The target was a JAB domain-containing protein from Pseudomonadota, or possibly one domain of it: MASPLTRLLGWLFGPPPRLRCRRSIWADGVRQLERRTRGGRQESGAYLLGTELPDGGRRILEFVYYDDIDPRALETGEVTIRQTALPRLWEHCRMRGYGVVADVHVHPGSCRQSPSDMASPVMPRAGHIAMILPDFATGAPEPGAIGIYEFLGGGRWADHSAAGRRFVKLEDGA

The starting design was a 79-residue minibinder: MESTTKRLRGSATAKLPDGRRVTVRFAGTVDLPNAPDATIASVYVAPTKDGKGYMVYLTLKNKGKNSLAQLELERRRRR

Folding the sequences together gives this model.
């Protein structure tokens, strides 16, 4: 049993982050997402691959960009990945021993979920995390300045954006 | 609020990297908003990195849209 002091400290510091990512991986990924907007001509996005952690959180280890999986994914103003393109994603997961742990995409303006975003979760499983970068991902946004949403099932989502880096922790290198 | 949870059951045959074929049976639950018509479109099966089980990657189709599901299955002893 944890001591009363240990429990008090746990309450003061809150739960562990739901997602972890090395800062360098995040920064490179966001830079790529900005470049793939082609100067604001399209919204970009990525599957976030990685592993489950013992504490129930997830570690982001790699961004896999939608337009690398399906070259036509960004053409309609909504992300649409064709069925025939998805084996590329699964082969990558197999080669690395990864799963999909989250997703991210950009918006032209605010990082609020649209009705379309809410209706079409990339992974329709309670606990899935979707993130949205504002302003075509300009300015190297980080948690605290982005949208962070958790699918709860049944078409419901929780907004964790205000928790920022407490929910998505960026870790310094080495 | 209308429940959209769907249980998914199935089996798939996968070819392992060493050439053996295995049949993997799976069951799971996903929440599929507005998805009473959702079906399994494809199944991709791979051993976990530690060799103790299998990852099952699913593509789900609902009215032309694709969603993802993934399951980790523990390797079972031969029966």
């Amino acid at each position: 049993m944890a001591s009363p002091l240990t429990r008090l400290l746990g309450w003061l510091f809150g739960p562990p982050p739901r997602l972890r990512c090395r800062r360098s991986i995040w920064a490179d990924g966001v830079r790529q997402l900005e470049r793939r907007t082609r100067g604001g001509r399209q919204e970009s996005g990525a599957y976030l691959l990685g592993t489950e952690l013992p504490d129930g959180g997830r570690r982001i280890l790699e961004f896999v960009y939608y337009d690398d999986i399906d070259p036509r994914a960004l053409e309609t103003g909504e992300v649409t990945i064709r069925q025939t393109a998805l084996p590329r994603l699964w082969e990558h997961c197999r080669m690395r021993g990864y799963g999909v742990v989250a997703d991210v995409h950009v918006h032209p303006g605010s990082c609020r979920q649209s009705p379309s975003d809410m209706a079409s979760p990339v992974m329709p499983r309670a606990g899935h995390i979707a993130m949205i970068l504002p302003d075509f991902a300009t300015g190297a946004p980080e948690p605290g300045a982005i949208g962070i949403y958790e699918f709860l099932g049944g078409g419901r989502w929780a907004d964790h954006s205000a928790a920022g880096r407490r929910f998505v922790k960026l870790e310094d290198g080495a | 609020m209308e429940s959209t949870t769907k249980r998914l059951r199935g089996s798939a045959t996968a070819k392992l990297p060493d050439g053996r074929r295995v049949t993997v049976r799976f069951a799971g639950t996903v929440d599929l908003p507005n998805a009473p018509d959702a079906t399994i479109a494809s199944v991709y099966v791979a051993p976990t990195k530690d060799g103790k089980g299998y990852m099952v990657y699913l593509t789900l189709k609902n009215k032309g849209k694709n969603s993802l599901a993934q399951l980790e299955l523990e390797r079972r002893r031969r029966r």

The site combined a helical stretch of the target (Q83, L86, W90, C93 and R94), strand residues such as Y47, V100 and F151, and a loop running through P121, V122, M123 and P124. The binder met it mainly with its strands. Binder D31 and L68 made backbone hydrogen bonds with target P124 and V122, respectively, while binder Y44 and Y57 lay against target W90.

All the complexes described here were computer models, so the contacts and binding outcomes are predictions rather than measurements. Each mutant was compared with the template, the best design up to that point.

## Mutant 1: P33D, A41P, A46I

With P33D, A41P and A46I together, predicted affinity fell sharply. In the template, binder P33 had rested on target P121, F151 and G155, A41 on target Q83, and A46 on target R94. The mutant could not be placed reliably on the target, leaving no new contacts to examine. Aspartate may have been unwelcome beside nonpolar rings, and proline, which lacks a backbone NH, may have disrupted the binder's third strand. The starting design remained the template.

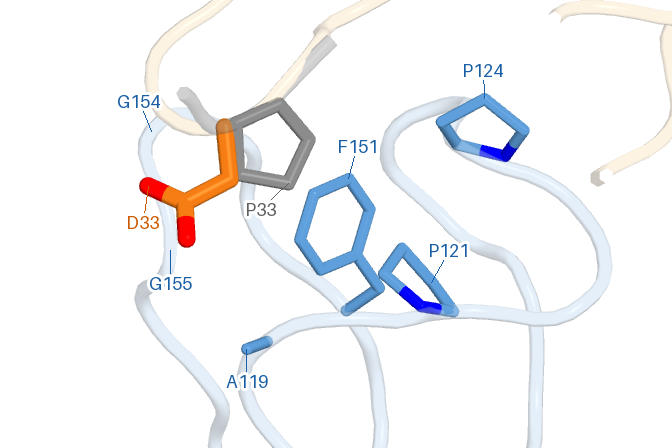
P33D near target P121, F151 and G155, with the old side chain in gray, the new one in orange and target residues in blue. Here and below, any dashes link polar atoms that lie close in one sampled model; the discussion ignores those that don't recur across predictions.

## Mutant 2: S3F

The single change S3F was predicted to make the design bind more tightly. Binder S3, in a loop near the N terminus, had made no lasting contact. Phenylalanine reached target A119, P121, F151, G154 and G155, a patch where small residues and exposed rings suit a broad, nonpolar side chain. Binder P33 gave up target P121 and F151, while binder T29 and V30 picked up contacts around target P124 and R125. The ring probably covered the patch better than proline had. This mutant became the template.

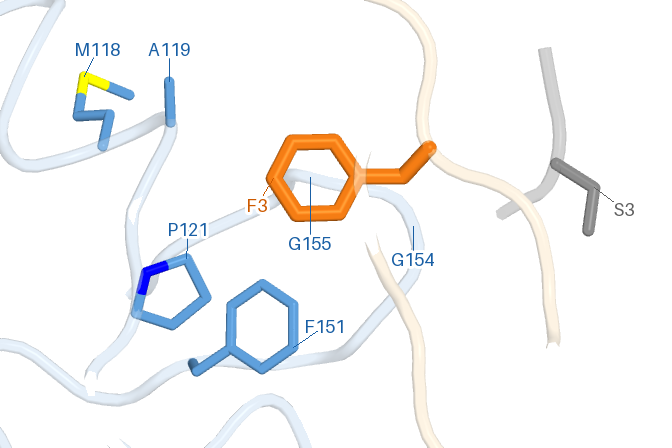
S3F beside target A119, P121, F151, G154 and G155, with the old binder laid onto the new pose.

## Mutant 3: F3L, Y44A, N66S

The combination of F3L, Y44A and N66S was computed to be unfavorable. Each change shrank a side chain at the interface. Leucine at binder position 3 kept target F151, G154 and G155 but missed A119 and P121. Binder Y44 had leaned on target W90 and R94 and hydrogen-bonded to E91, whereas alanine only grazed R94. Serine at 66 still touched target Q83 but lost asparagine's hydrogen bonds and its contact with L86. Any of these losses could have contributed, and the template was kept.

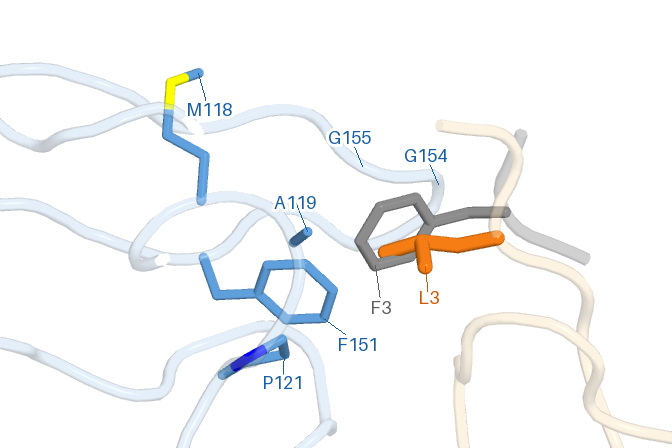
F3L beside target A119, P121, F151, G154 and G155.

## Mutant 4: F3G, L60V

Pairing F3G with L60V brought a large drop in predicted affinity. With no side chain, binder G3 merely brushed target G154. Binder L60 had been only lightly in touch with target Q83 and P124, and valine held neither. The binder's second strand also lost its contacts with target R125. Removal of the ring was the likelier cause, given mutant 2, although L60V was never tested alone. Neither change was retained.

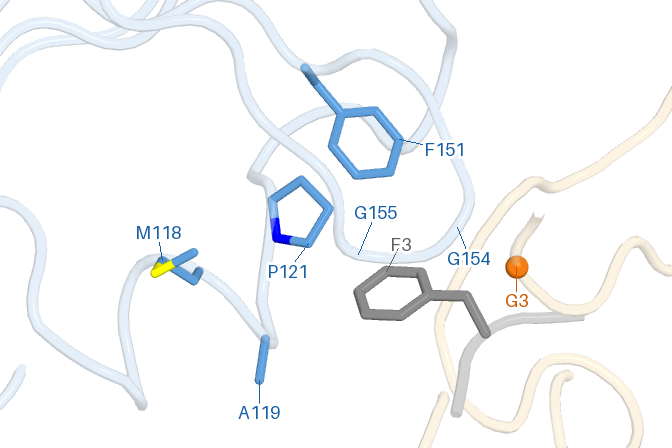
F3G with target A119, P121, F151, G154 and G155 nearby.

## Mutant 5: A41G, Y44R, Q70E

A41G, Y44R and Q70E were together expected to hurt binding severely. No dependable model of the complex emerged, so only the old contacts offered clues. Glycine removed the methyl group that had met target Q83, and arginine brought a positive charge near target R94. Binder Q70 had lain against target G99, V100 and M123, largely nonpolar surroundings that might penalize glutamate's charge. These possibilities could not be separated, and the template stood.

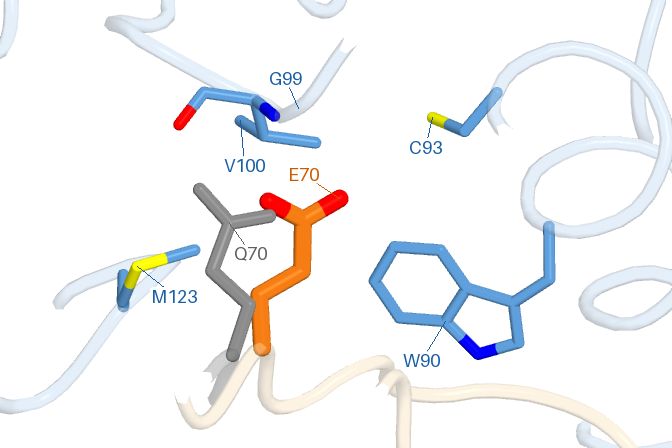
Q70E near target G99, V100 and M123, with the mutant laid onto the earlier design's pose.

## Mutant 6: M1L, V30T, D31G

The mutant carrying M1L, V30T and D31G was predicted to bind far more weakly. Its position on the target was also uncertain. Binder M1 had touched target A119, and V30 had rested on target P124 and R125. Binder D31 had paired its backbone with target P124, contacted F151 and G153, and hydrogen-bonded to the backbone of G154. Glycine can still pair through its backbone, but its flexibility may have loosened the strand, while threonine made the neighboring position more polar. All three changes were dropped.

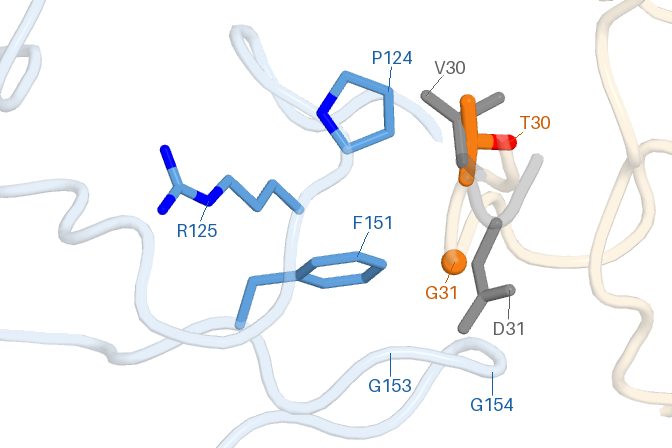
D31G and V30T alongside target P124, R125, F151, G153 and G154.

## Mutant 7: S67R

S67R left predicted affinity about where it was. Like serine, arginine at this position in the binder's fifth strand sat against target P124, and it added a hydrogen bond to the backbone of target P121. Elsewhere, binder K49 regained target G97, but binder N66 lost its hydrogen bond to target Q83. The position evidently had room for a long side chain, yet an extra hydrogen bond did not guarantee a gain. The template kept S67.

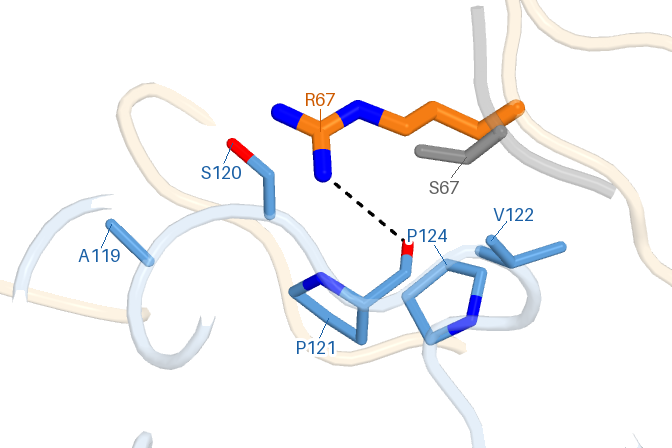
S67R next to target P121, V122 and P124.

## Mutant 8: A41L, L58Y

Introducing A41L and L58Y was computed to be strongly unfavorable. Locally, little differed: binder residue 41 still met target Q83, and residue 58 still only skimmed target W90. The binder as a whole shifted, however, and its F3 came away from target A119, P121 and F151. The added bulk may have altered how the strands sat on the target, at the expense of contacts elsewhere. The mutant was set aside.

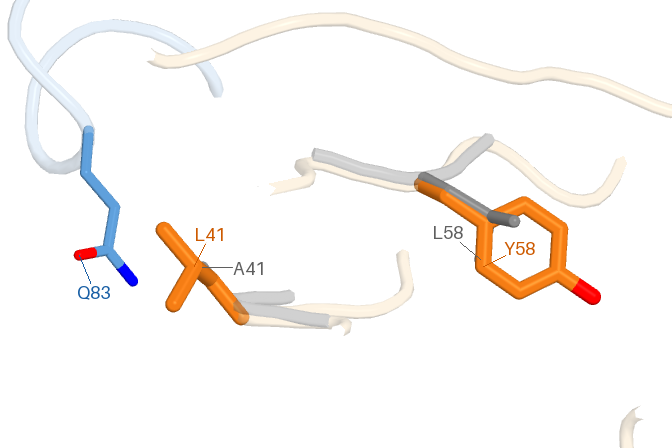
A41L and L58Y, shown with target Q83.

## Mutant 9: G28V, M55R

With G28V and M55R, predicted affinity rose. Binder G28 had hardly reached target R125, whereas valine, which also favors strands, settled against it as binder V30 lost that contact. Binder M55 had no stable partner, but arginine hydrogen-bonded to the backbone of target G97 and Y98. Its long side chain ends in hydrogen-bond donors well suited to exposed carbonyls. Binder L60 also came to rest on target P124. Either change might explain the gain, and both entered the template.

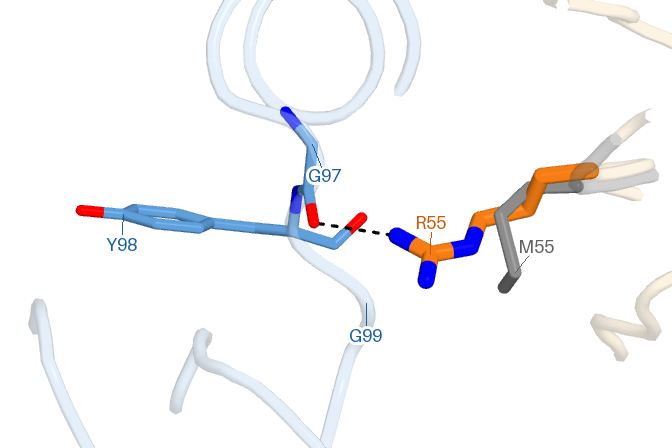
M55R beside target G97, Y98 and G99.

## Mutant 10: T29E, S42D, Y44V

T29E, S42D and Y44V were jointly expected to help binding. Binder E29 preserved threonine's backbone hydrogen bond to target R125, and its negative charge may have complemented that arginine. Binder residue 42 stayed marginal, moving from target Q83 toward P87 and W90. Valine at 44 kept tyrosine's contact with target W90 but not P87, so a large ring was apparently dispensable there. Binder T59 traded a hydrogen bond with target Q83 for one with W90, while binder D31 and R55 lost bonds to target G154 and Y98, respectively. This mixed exchange pointed to no single cause. All three changes were carried forward.

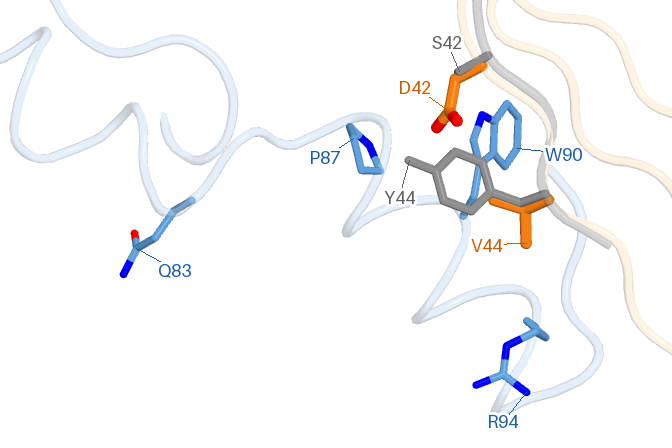
Y44V and S42D facing target Q83, P87, W90 and R94.

## Mutant 11: G53S, N66V, L71V

The changes G53S, N66V and L71V were predicted to be roughly neutral. Binder position 53 had no persistent contact with either residue, and position 71 stayed at the fringe of target R125. At binder position 66, asparagine's contact with target L86 gave way to valine's with Q83. Asparagine therefore seemed replaceable, at least in this combination. The template was unchanged.

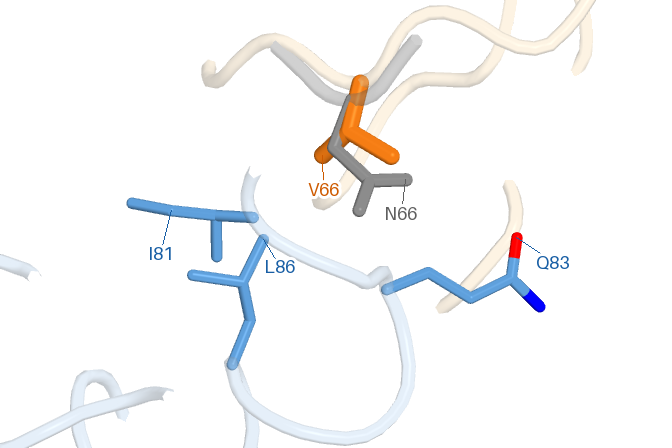
N66V near target I81, Q83 and L86.

## Mutant 12: L32M, E74P

With L32M and E74P, the design was predicted to bind more tightly. Binder M32 lay on target P124 just as leucine had, and position 74 made no regular contact before or after. The hydrogen bonds from binder D31 to target G154 and from binder R55 to target Y98 returned, while binder M1 and V30 lost target A119 and R125, respectively. Flexible methionine or rigid proline may have subtly adjusted the fit, but the direct contacts did not explain the gain. This mutant became the template.

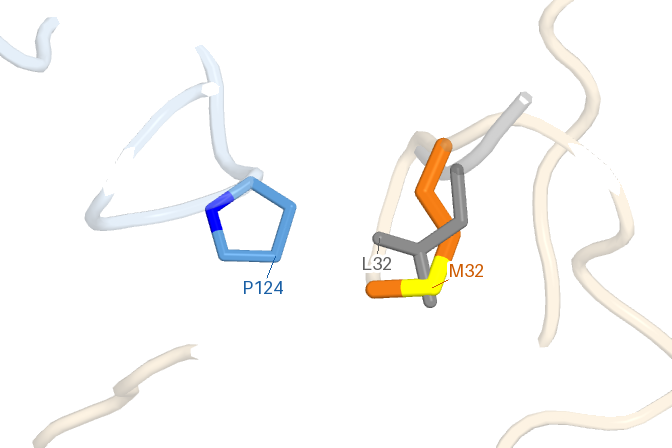
L32M against target P124.

## Mutant 13: A46L, L58F, L68Y

Predicted affinity fell steeply with A46L, L58F and L68Y. Binder residue 46 still touched target R94, and 58 remained barely within reach of target W90. Binder L68 had nestled among target Y47, L86, W90, V122 and M123. Tyrosine reached target V100 but lost L86 and the backbone pairing with V122. Binder R55 and Y57 also lost hydrogen bonds to the target backbone. The ring may have fitted poorly in this hydrophobic pocket, though the other enlargements could share the blame. None was adopted.

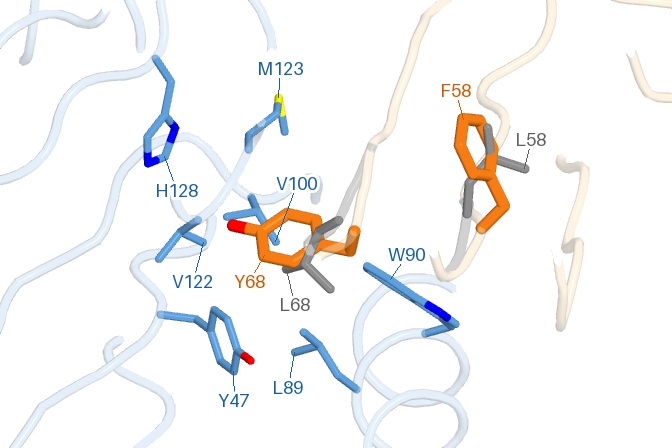
L68Y and L58F, with target Y47, W90, V100, V122 and M123.

## Mutant 14: L68Y, Q70E

L68Y combined with Q70E was computed to be highly unfavorable. This time binder Y68 kept the pairing with target V122 and hydrogen-bonded to the backbone of V100, but it lost Y47 and L86. Binder E70 retained glutamine's hydrogen bonds while losing its packing against target V100 and M123. Binder E29 also let go of target R125. Both mutants with Y68 lost target L86, suggesting that leucine matched the pocket better, although neither isolated that change. The template stayed in place.

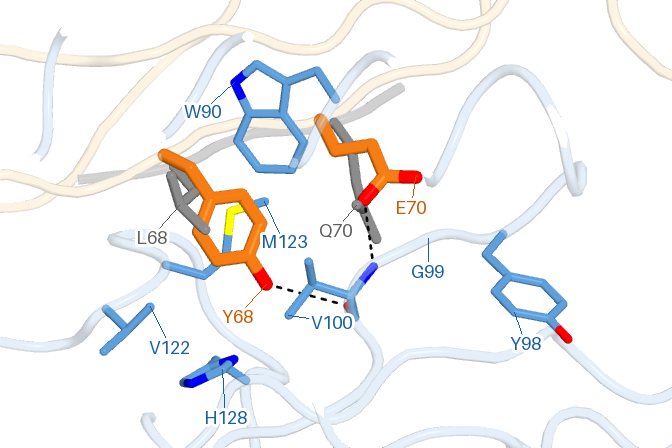
L68Y and Q70E among target W90, G99, V100, V122 and M123.

## Mutant 15: M32I, Q70M

The mutant with M32I and Q70M was predicted to bind more weakly. Binder I32 maintained the contact with target P124. Binder M70 kept glutamine's packing partners and added target W90, but its side chain could not supply the hydrogen bond to the backbone of target V100. Extra nonpolar contact may not have repaid that loss, or branched isoleucine may have fitted less well. Both changes were left out.

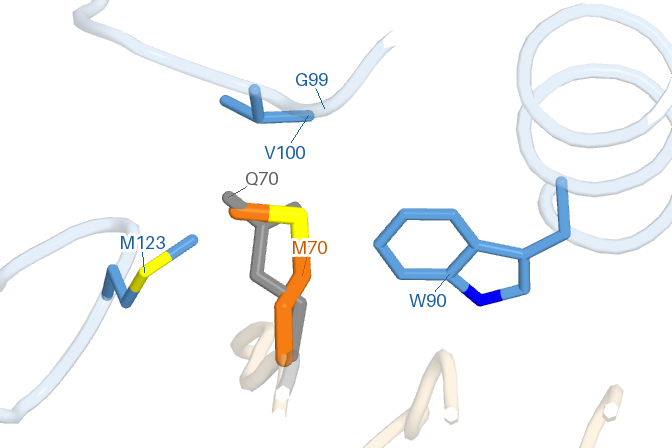
Q70M among target W90, G99, V100 and M123.

## The final design and what the target favored

Mutant 12 was the best overall and was predicted to bind far more tightly than the starting design, with a confidently modeled interface. It carried S3F, G28V, T29E, L32M, S42D, Y44V, M55R and E74P.

Its sequence was: MEFTTKRLRGSATAKLPDGRRVTVRFAVEVDMPNAPDATIADVVVAPTKDGKGYRVYLTLKNKGKNSLAQLELPRRRRR

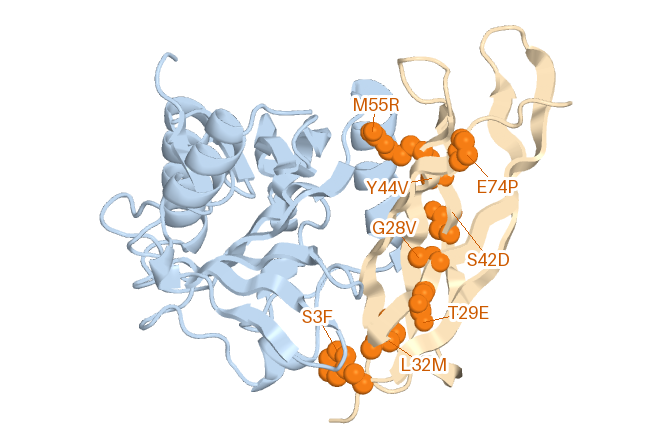
The whole final complex, with the target in pale blue, the binder in pale orange and side chains that differ from the start as orange spheres.

The predictions favored an aromatic ring at binder position 3, covering target A119, P121, F151, G154 and G155. This was the only gain traced to a single change. They also favored preserving the backbone hydrogen bonds from binder 29, 31 and 68 to target R125, P124 and V122, respectively.

Around target W90, the preferred arrangement had medium-sized, nonpolar L68 in the pocket, with Y57 and compact V44 on the target helix. Neutral, polar Q70 combined packing with a hydrogen bond to target V100. Though the evidence came from combined changes, the predictions also supported a long hydrogen-bond donor at binder 55 for target G97 and Y98, valine at 28 against target R125, and methionine at 32 on target P124. Binder positions 66 and 67 appeared more tolerant.

The predictions argued against shrinking binder residue 3. More tentatively, they disfavored glycine at 31, glycine or proline at 41, added bulk at 41, 46 and 58, tyrosine at 68, and replacing Q70 with either a charged or a purely nonpolar side chain.